# Designing an antibody Fv against a rust hydrophobin

The starting design was an antibody Fv modelled against a hydrophobin from Puccinia striiformis f. sp. tritici, the wheat stripe rust fungus.

Target sequence: MLRFFRLAALVLLMTSWEVAGDTYDAKTRTTYFGCHKNVDAVCSELGPAGIMQTLTWADRLHPKKRDYACHSGKHPHCCDQGRYQHISLGKPVTVVVGAIPYCTGDGQ

Starting design: VH: QVQLVQSGAEVKKPGASVKVSCKAFGYTFTDYLIHWVRQAPGQGLEWVGWIYPKNGIANYAQKFQGRVTMTRDTSISTAYMELSRLRSDDTAVYYCARGEKKHRALAIWGQGTMVTVSS VL: DIQMTQSPSSVSASVGDRVTIACRASESIYKALNWYQQRPGKAPQLLIYAASDLESGVPSRFSGSGSGTDFTLTINSLQPEDFATYYCQQNDNISFTFGGGTKLEIK

The two are predicted to dock like this:
Amino acid sequence: MLRFFRLAALVLLMTSWEVAGDTYDAKTRTTYFGCHKNVDAVCSELGPAGIMQTLTWADRLHPKKRDYACHSGKHPHCCDQGRYQHISLGKPVTVVVGAIPYCTGDGQ
Amino acid sequence: QVQLVQSGAEVKKPGASVKVSCKAFGYTFTDYLIHWVRQAPGQGLEWVGWIYPKNGIANYAQKFQGRVTMTRDTSISTAYMELSRLRSDDTAVYYCARGEKKHRALAIWGQGTMVTVSS
Amino acid sequence: DIQMTQSPSSVSASVGDRVTIACRASESIYKALNWYQQRPGKAPQLLIYAASDLESGVPSRFSGSGSGTDFTLTINSLQPEDFATYYCQQNDNISFTFGGGTKLEIK
């Protein structure tokens, strides 16, 4: 009983400490992140020539939480709602490397 | 407090090269694109190219491809533009400008560097 | 590179007038269109970004509109300090391209 609570407390502390910011899982090459209300969660991937980066929707982990994932080594961003809605149109959305306009994070 | 300070005026002969510097103050130099824009006397603005100081990757306007090289030294927060095989029609004021993170438009400009190419 | 065509090349107007300046892109640039003001002997100053968003400190008499290929800058109730040259500029692609400029002169 006491050893179980100590192990559970350590796991909870590790998971809650990691939930306070972005968490990268190297085995799956996945970054887990959260965004505040009324924004769009976006992932960025550097293009082959290093001049452009491509934007895709982040994977929403839970329907009623703001928990997201960027897979395949992509970088996480929280963007102004609607700014990059044309990601949904099926053509690649690309922006110049560096900070992505109207988004958090440093981009590629 | 944020500013860009450029090197002084240059006079060159046709066929020479010129290297203009742009020193950044008051912000994290590696976080923002640096653009170069020129203006011939009495003429409009002409975009030359940009450099991303974080990784040193640059992109040039098609007109300048093969004659311009943009570099930076992150240890002194300074960007450089070198234009080779100068002609008289390269006479212009050369500006550096910072692309803003939010919208990438050019809100912060250097004072300009006059480059005169004459025989 | 995307070509930007700006018109007119010059305009004469009086204080208090309404002036409209046009800018056309050779291909769609969505809303990636900026406007700059340049006074003689000075570096350009940003007025408008993303077609219609005013830069901080820019008077509300300036407004921008458009998307795709056709854009306008409107100055309502011209002031003496507004007599300058205006440039549009696209930043949709990896290149940035300026329009030819519009010189606004006092009548």
């Amino acid at each position: 009983m006491l050893r179980f609570f100590r192990l559970a407390a350590l796991v909870l502390l590790m998971t809650s400490w990691e939930v306070a910011g972005d968490t990268y899982d190297a085995k799956t090459r996945t970054t887990y992140f959260g965004c505040h209300k009324n924004v769009d969660a976006v992932c960025s991937e550097l293009g082959p020539a290093g001049i452009m980066q491509t934007l895709t929707w982040a994977d929403r982990l839970h329907p009623k939480k703001r928990d997201y994932a960027c897979h395949s080594g992509k970088h996480p961003h929280c963007c102004d709602q609607g700014r990059y809605q044309h990601i949904s149109l099926g053509k690649p959305v690309t922006v110049v490397v560096g900070a992505i306009p109207y988004c958090t994070g440093d981009g590629q | 407090q944020v500013q860009l300070v450029q090197s002084g005026a240059e006079v060159k002969k046709p066929g020479a090269s010129v290297k203009v510097s742009c020193k950044a103050f008051g912000y994290t130099f590696t976080d923002y694109l640096i653009h170069w824009v020129r203006q011939a006397p009495g003429q409009g603005l002409e975009w030359v190219g940009w450099i991303y100081p974080k990784n040193g990757i640059a992109n040039y306007a098609q007109k300048f491809q093969g004659r311009v090289t943009m570099t930076r030294d992150t240890s002194i927060s300074t960007a450089y533009m070198e234009l080779s095989r100068l002609r008289s029609d390269d006479t212009a004021v050369y500006y550096c400008a910072r692309g803003e993170k939010k919208h990438r438009a050019l809100a912060i400009w250097g004072q300009g560097t006059m480059v005169t190419v004459s025989s | 590179d995307i070509q930007m065509t700006q018109s007119p090349s010059s305009v004469s107007a009086s204080v208090g007038d309404r002036v409209t300046i046009a800018c056309r892109a050779s291909e769609s640039i969505y809303k990636a269109l900026n406007w700059y003001q340049q006074r003689p002997g000075k570096a350009p100053q940003l007025l408008i970004y993303a077609a219609s968003d005013l830069e901080s400190g820019v008077p509300s008499r300036f407004s921008g509109s458009g998307s795709g290929t056709d854009f306008t800058l409107t100055i309502n109730s011209l002031q003496p300090e507004d007599f300058a040259t205006y440039y549009c500029q696209q930043n949709d692609n990896i290149s940035f391209t300026f329009g030819g400029g519009t010189k606004l002169e006092i009548k």

Residues are numbered sequentially along each chain, not by an antibody scheme. All structures and verdicts here came from computed predictions, not measurements.

The Fv sat on a largely nonpolar patch. In CDR-H2, heavy-chain W50 lay against target I51 and V96, and heavy-chain Y52 against target V97 and G98. In CDR-H3, heavy-chain K101 through R104 covered target V96, A99, P101 and Y102. Light-chain I94 met target I51 and M52. Each round was compared with the best design so far, called the reference.

## Round 1

With heavy-chain W50L and K102M, the variant was a worse predicted binder than the starting design, which remained the reference. The tryptophan had covered target I51 and V96, and the lysine target Y102. The variant could not be placed reliably, leaving the cause unclear.

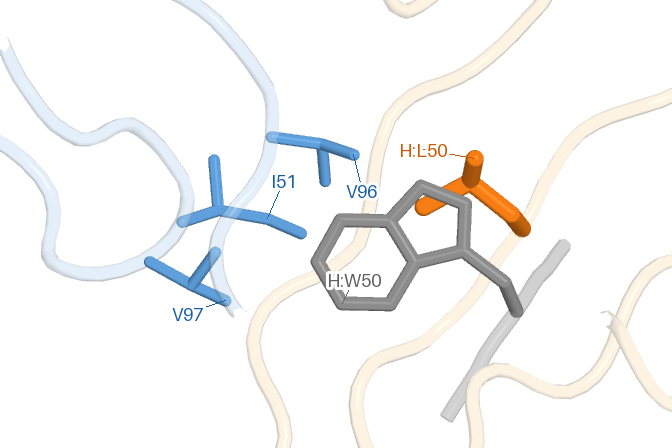
Heavy-chain W50L beside target I51, V96 and V97, with the old side chain gray, the new one orange and the target's residues blue. Dashes in these pictures mark polar contacts in a single prediction; some don't hold up in repeat predictions, and the text doesn't count them.

## Round 2

As a result of heavy-chain I57V and light-chain K31W, predicted affinity rose, and both were carried forward. In CDR-L1, the lysine had made no lasting contact. The tryptophan hydrogen-bonded to the backbone of target R83 and lay against target R83, Y84 and Y102, plausibly because an indole offers both a donor and a broad face. The valine settled closer to target G50 and I51, so neither replacement could take sole credit.

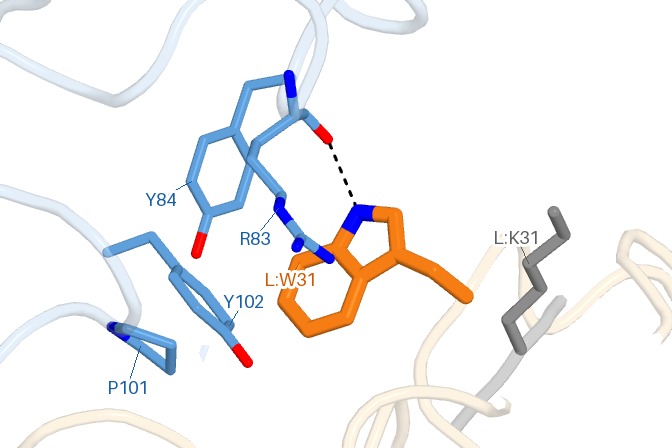
Light-chain K31W with target R83, Y84, P101 and Y102.

## Round 3

Modelled with the target, the heavy-chain R104Y variant seemed a stronger binder and became the reference. The tyrosine kept the arginine's hydrogen bonds to the backbone of target V96 and A99 and its packing against target V96 and P101. It gave up a bond to target V97 but reached target V95. An uncharged ring probably suited these nonpolar neighbours.

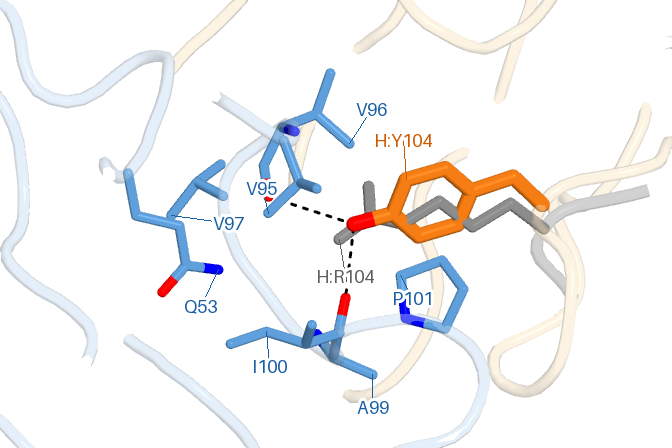
Heavy-chain R104Y among target V95, V96, V97, A99 and P101.

## Round 4

Heavy-chain K101D and Y104I greatly weakened predicted binding and were dropped. No reliable pose emerged. The first reversed a charge beside target A99, and the second removed the ring lying against target V95, V96 and P101. Either could have been responsible.

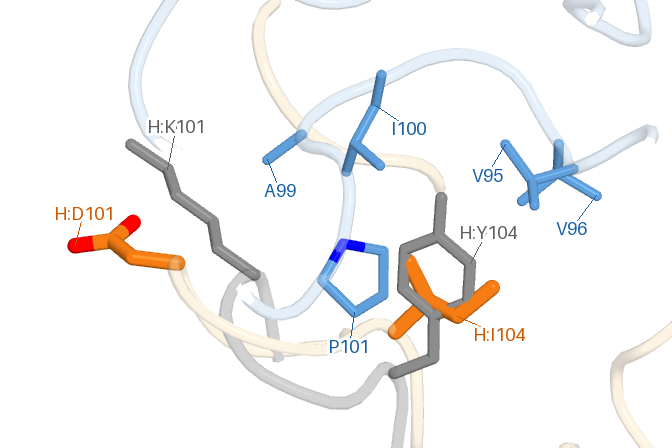
Heavy-chain Y104I and K101D near target V95, V96, A99 and P101.

## Round 5

With heavy-chain A58I and Y104W, the variant was a far worse predicted binder than the reference. The alanine had only grazed target I51, whereas the tyrosine was closely engaged. Both replacements added bulk, but without a dependable model, crowding remained a guess.

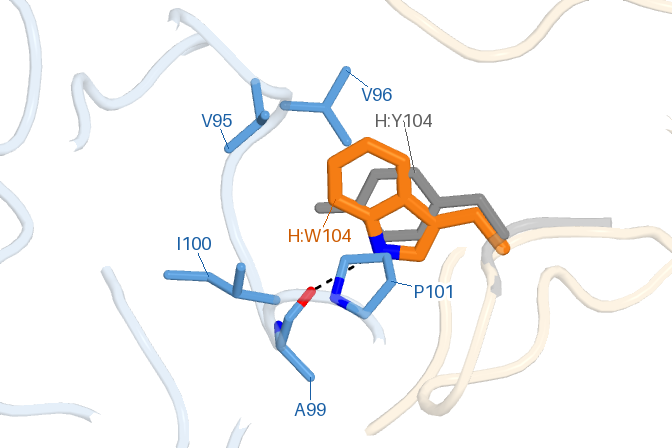
Heavy-chain Y104W near target V95, V96, A99 and P101.

## Round 6

Following heavy-chain K102R and light-chain D92Y, computed affinity increased, and both were kept. The arginine preserved the lysine's packing and backbone hydrogen bond with target Y102 and added a salt bridge to target D80, perhaps through its longer reach. The new CDR-L3 tyrosine only brushed target H86 and T94, though its contribution was not tested separately.

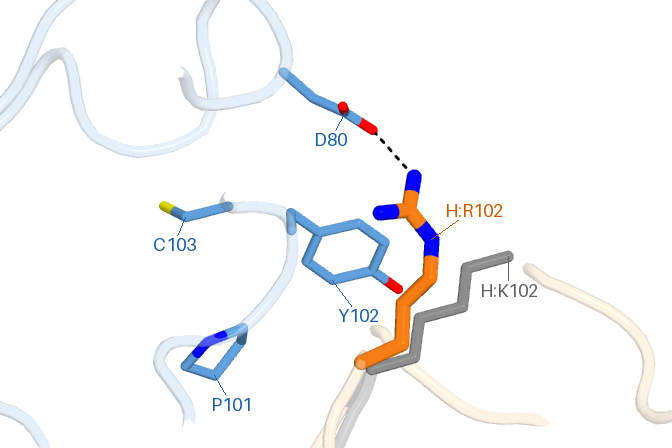
Heavy-chain K102R with target D80, P101 and Y102.

## Round 7

In the model, the heavy-chain E100A and L106F variant appeared a weaker binder and was set aside. Neither CDR-H3 position touched the target consistently, before or after. Elsewhere, heavy-chain K101 and H103 lost their packing against target A99 and Y102, while the light chain gained contacts with target L89 and Y102. An indirect effect on loop shape was possible.

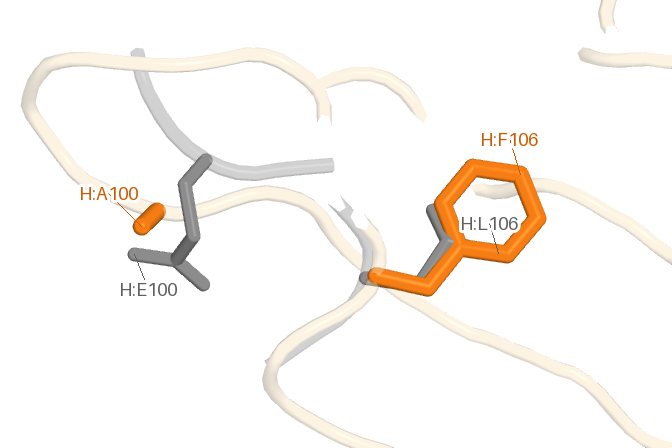
Heavy-chain E100A and L106F, with no target residue near enough to draw.

## Round 8

Heavy-chain L106F with light-chain A32F, A50G and F96W strengthened predicted binding, and all four entered the reference. Light-chain F32 reached target V95, which the alanine had not, and light-chain W96 maintained contact with target V96. Light-chain G50 traded packing against target Y102 for a backbone hydrogen bond to target R83, while light-chain Y49 and D53 engaged that tyrosine. Heavy-chain F106 had no stable target contact. The light chain may have fitted better overall, despite some packing lost elsewhere.

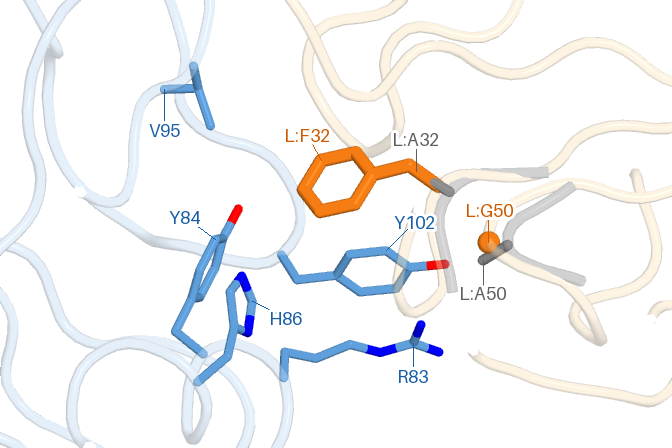
Light-chain A50G and A32F with target R83, Y84, V95 and Y102.

## Round 9

With heavy-chain V57D and light-chain W31S, the variant was expected to bind far worse than the reference. The serine hydrogen-bonded to target R83 but lost the tryptophan's packing across target R83, Y84, P101 and Y102. The aspartate brought a charge against nonpolar target I51. Both changes were plausibly costly.

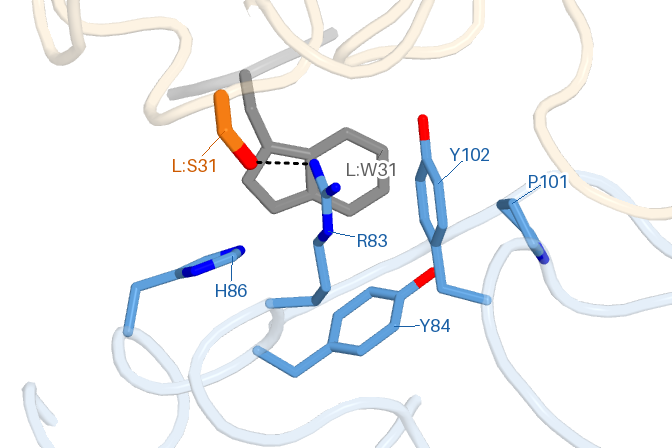
Light-chain W31S beside target R83, Y84, P101 and Y102.

## Round 10

As a result of heavy-chain R102G, H103S and Y104W plus light-chain W31A, predicted affinity fell sharply. The glycine lost the salt bridge to target D80, and the alanine scarcely reached target R83. The serine, like the histidine, made only glancing contact. Heavy-chain W104 retained most of the tyrosine's packing but not its hydrogen bond to target V96. No single loss could be assigned the blame.

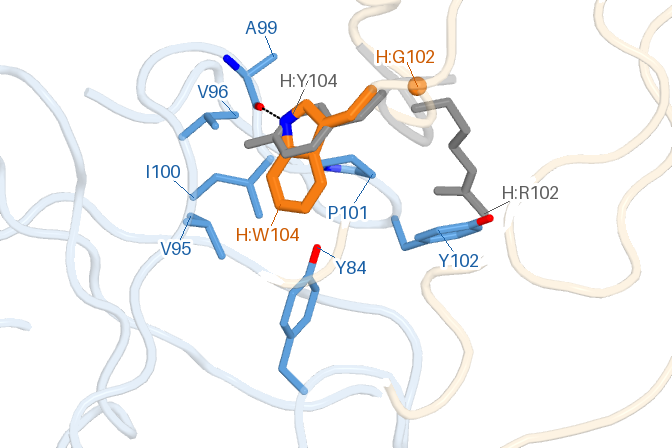
Heavy-chain Y104W and R102G with target V95, V96, A99, P101 and Y102.

## Round 11

The variant with heavy-chain R102Q and Y104W and light-chain W31D and I94L seemed a much weaker binder when modelled. It gave no trustworthy pose. The replacements removed the charge paired with target D80 and the ring beside target Y84, but their separate effects were unknown.

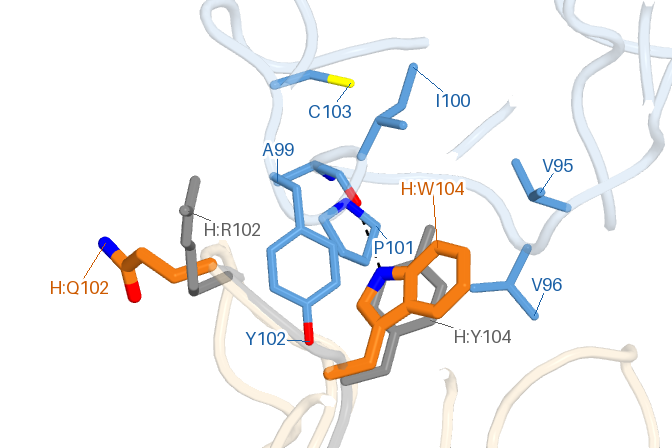
Heavy-chain Y104W and R102Q near target V95, V96, P101 and Y102.

## Round 12

Heavy-chain R102F and H103Y severely weakened computed binding. The phenylalanine kept the backbone hydrogen bond with target Y102 but lost the packing there and the salt bridge to target D80. The new tyrosine merely skimmed target P101, and heavy-chain Y104 lost its packing against target A99. Adjacent bulky rings may have fitted this loop poorly.

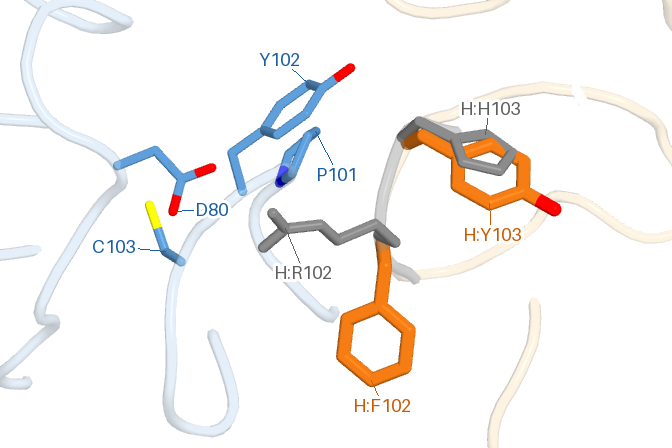
Heavy-chain R102F and H103Y with target D80, P101 and Y102.

## Round 13

With heavy-chain R102S and Y104K, the variant was predicted to bind about as well as the reference, which stayed unchanged. The serine lost the salt bridge but held the backbone bond with target Y102. The lysine lay along target V96 and P101 and hydrogen-bonded to the backbone of target V97 and A99. In this pairing, at least, neither the salt bridge nor the aromatic ring seemed essential.

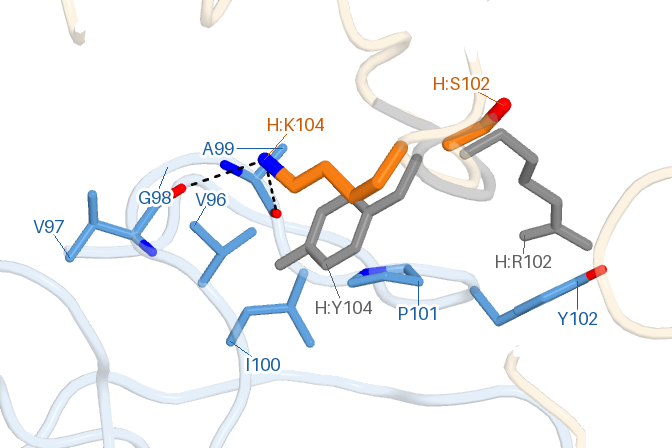
Heavy-chain Y104K and R102S with target V96, V97, A99, P101 and Y102.

## Round 14

Following light-chain G50S and I94P, predicted affinity declined, and neither was kept. The serine engaged target Y102 in place of the glycine's bond to target R83. The proline still met target M52 but no longer I51. Packing against target V95, A99 and P101 also thinned, suggesting a looser fit.

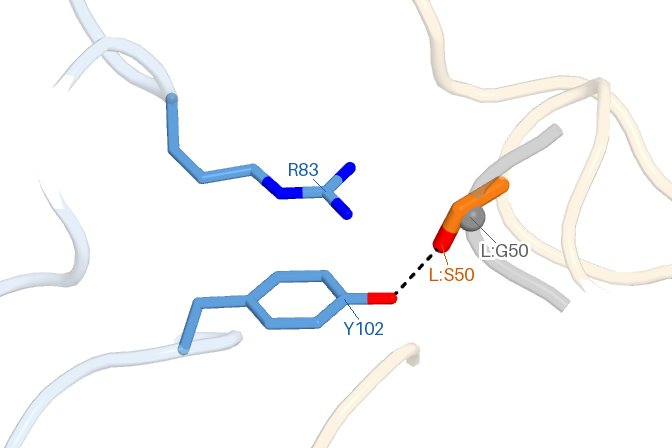
Light-chain G50S with target R83 and Y102.

## Round 15

Modelled in complex, the heavy-chain V57I and light-chain W31L variant appeared a far weaker binder. The isoleucine rested against target G50 and I51. The leucine touched only target R83, without the tryptophan's hydrogen bond or its reach to target Y84, P101 and Y102. Hydrophobicity alone was probably insufficient there, although the two replacements were not separated.

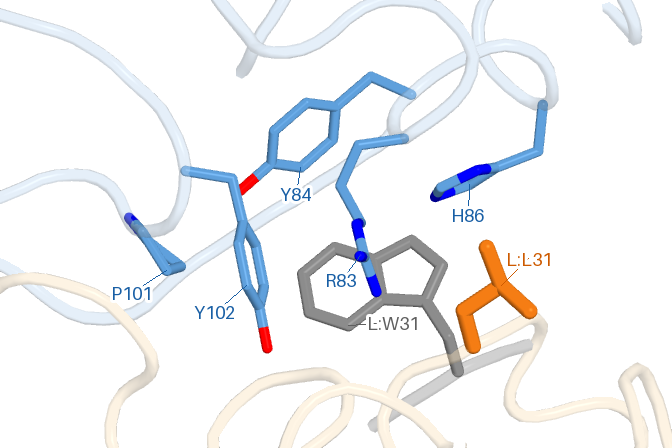
Light-chain W31L beside target R83, Y84, P101 and Y102.

## The final design

The best design was the reference from round 8, predicted to bind far better than the start, with a confidently modelled interface. It carried heavy-chain I57V, K102R, R104Y and L106F, and light-chain K31W, A32F, A50G, D92Y and F96W.

Final design: VH: QVQLVQSGAEVKKPGASVKVSCKAFGYTFTDYLIHWVRQAPGQGLEWVGWIYPKNGVANYAQKFQGRVTMTRDTSISTAYMELSRLRSDDTAVYYCARGEKRHYAFAIWGQGTMVTVSS VL: DIQMTQSPSSVSASVGDRVTIACRASESIYWFLNWYQQRPGKAPQLLIYGASDLESGVPSRFSGSGSGTDFTLTINSLQPEDFATYYCQQNYNISWTFGGGTKLEIK

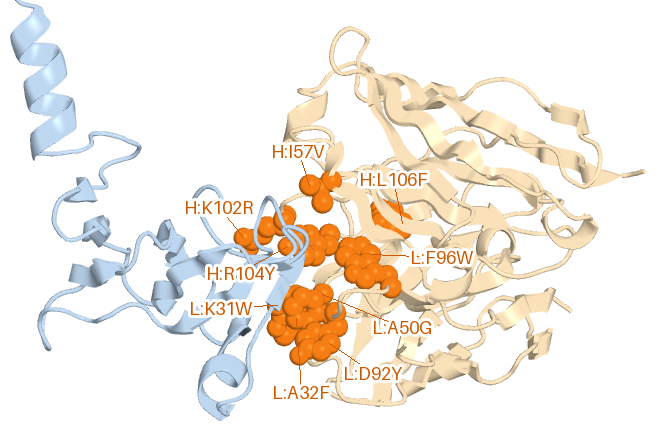
The final complex, with the target pale blue, the binder pale orange and side chains differing from the start as orange spheres.

## What the predictions favored

The predictions favored aromatic cover for target V95 through G98, supplied by heavy-chain W50 and Y52 and light-chain F32 and W96, with nonpolar light-chain I94 against target I51 and M52. Around target R83, Y84 and Y102, they favored light-chain W31, accompanied by light-chain Y49, G50 and D53.

Heavy-chain position 104 appeared to suit side chains that both pack and donate hydrogen bonds to the target backbone: tyrosine outperformed arginine, and lysine was tolerated alongside heavy-chain S102. Heavy-chain R102 paired with target D80 and Y102, though its salt bridge seemed dispensable.

The changes to avoid were replacing light-chain W31, shrinking heavy-chain W50, putting isoleucine or tryptophan at heavy-chain 104, pairing phenylalanine and tyrosine at heavy-chain 102 and 103, and placing aspartate beside the nonpolar patch. Each of these warnings came from combined replacements, so individual blame remained an inference.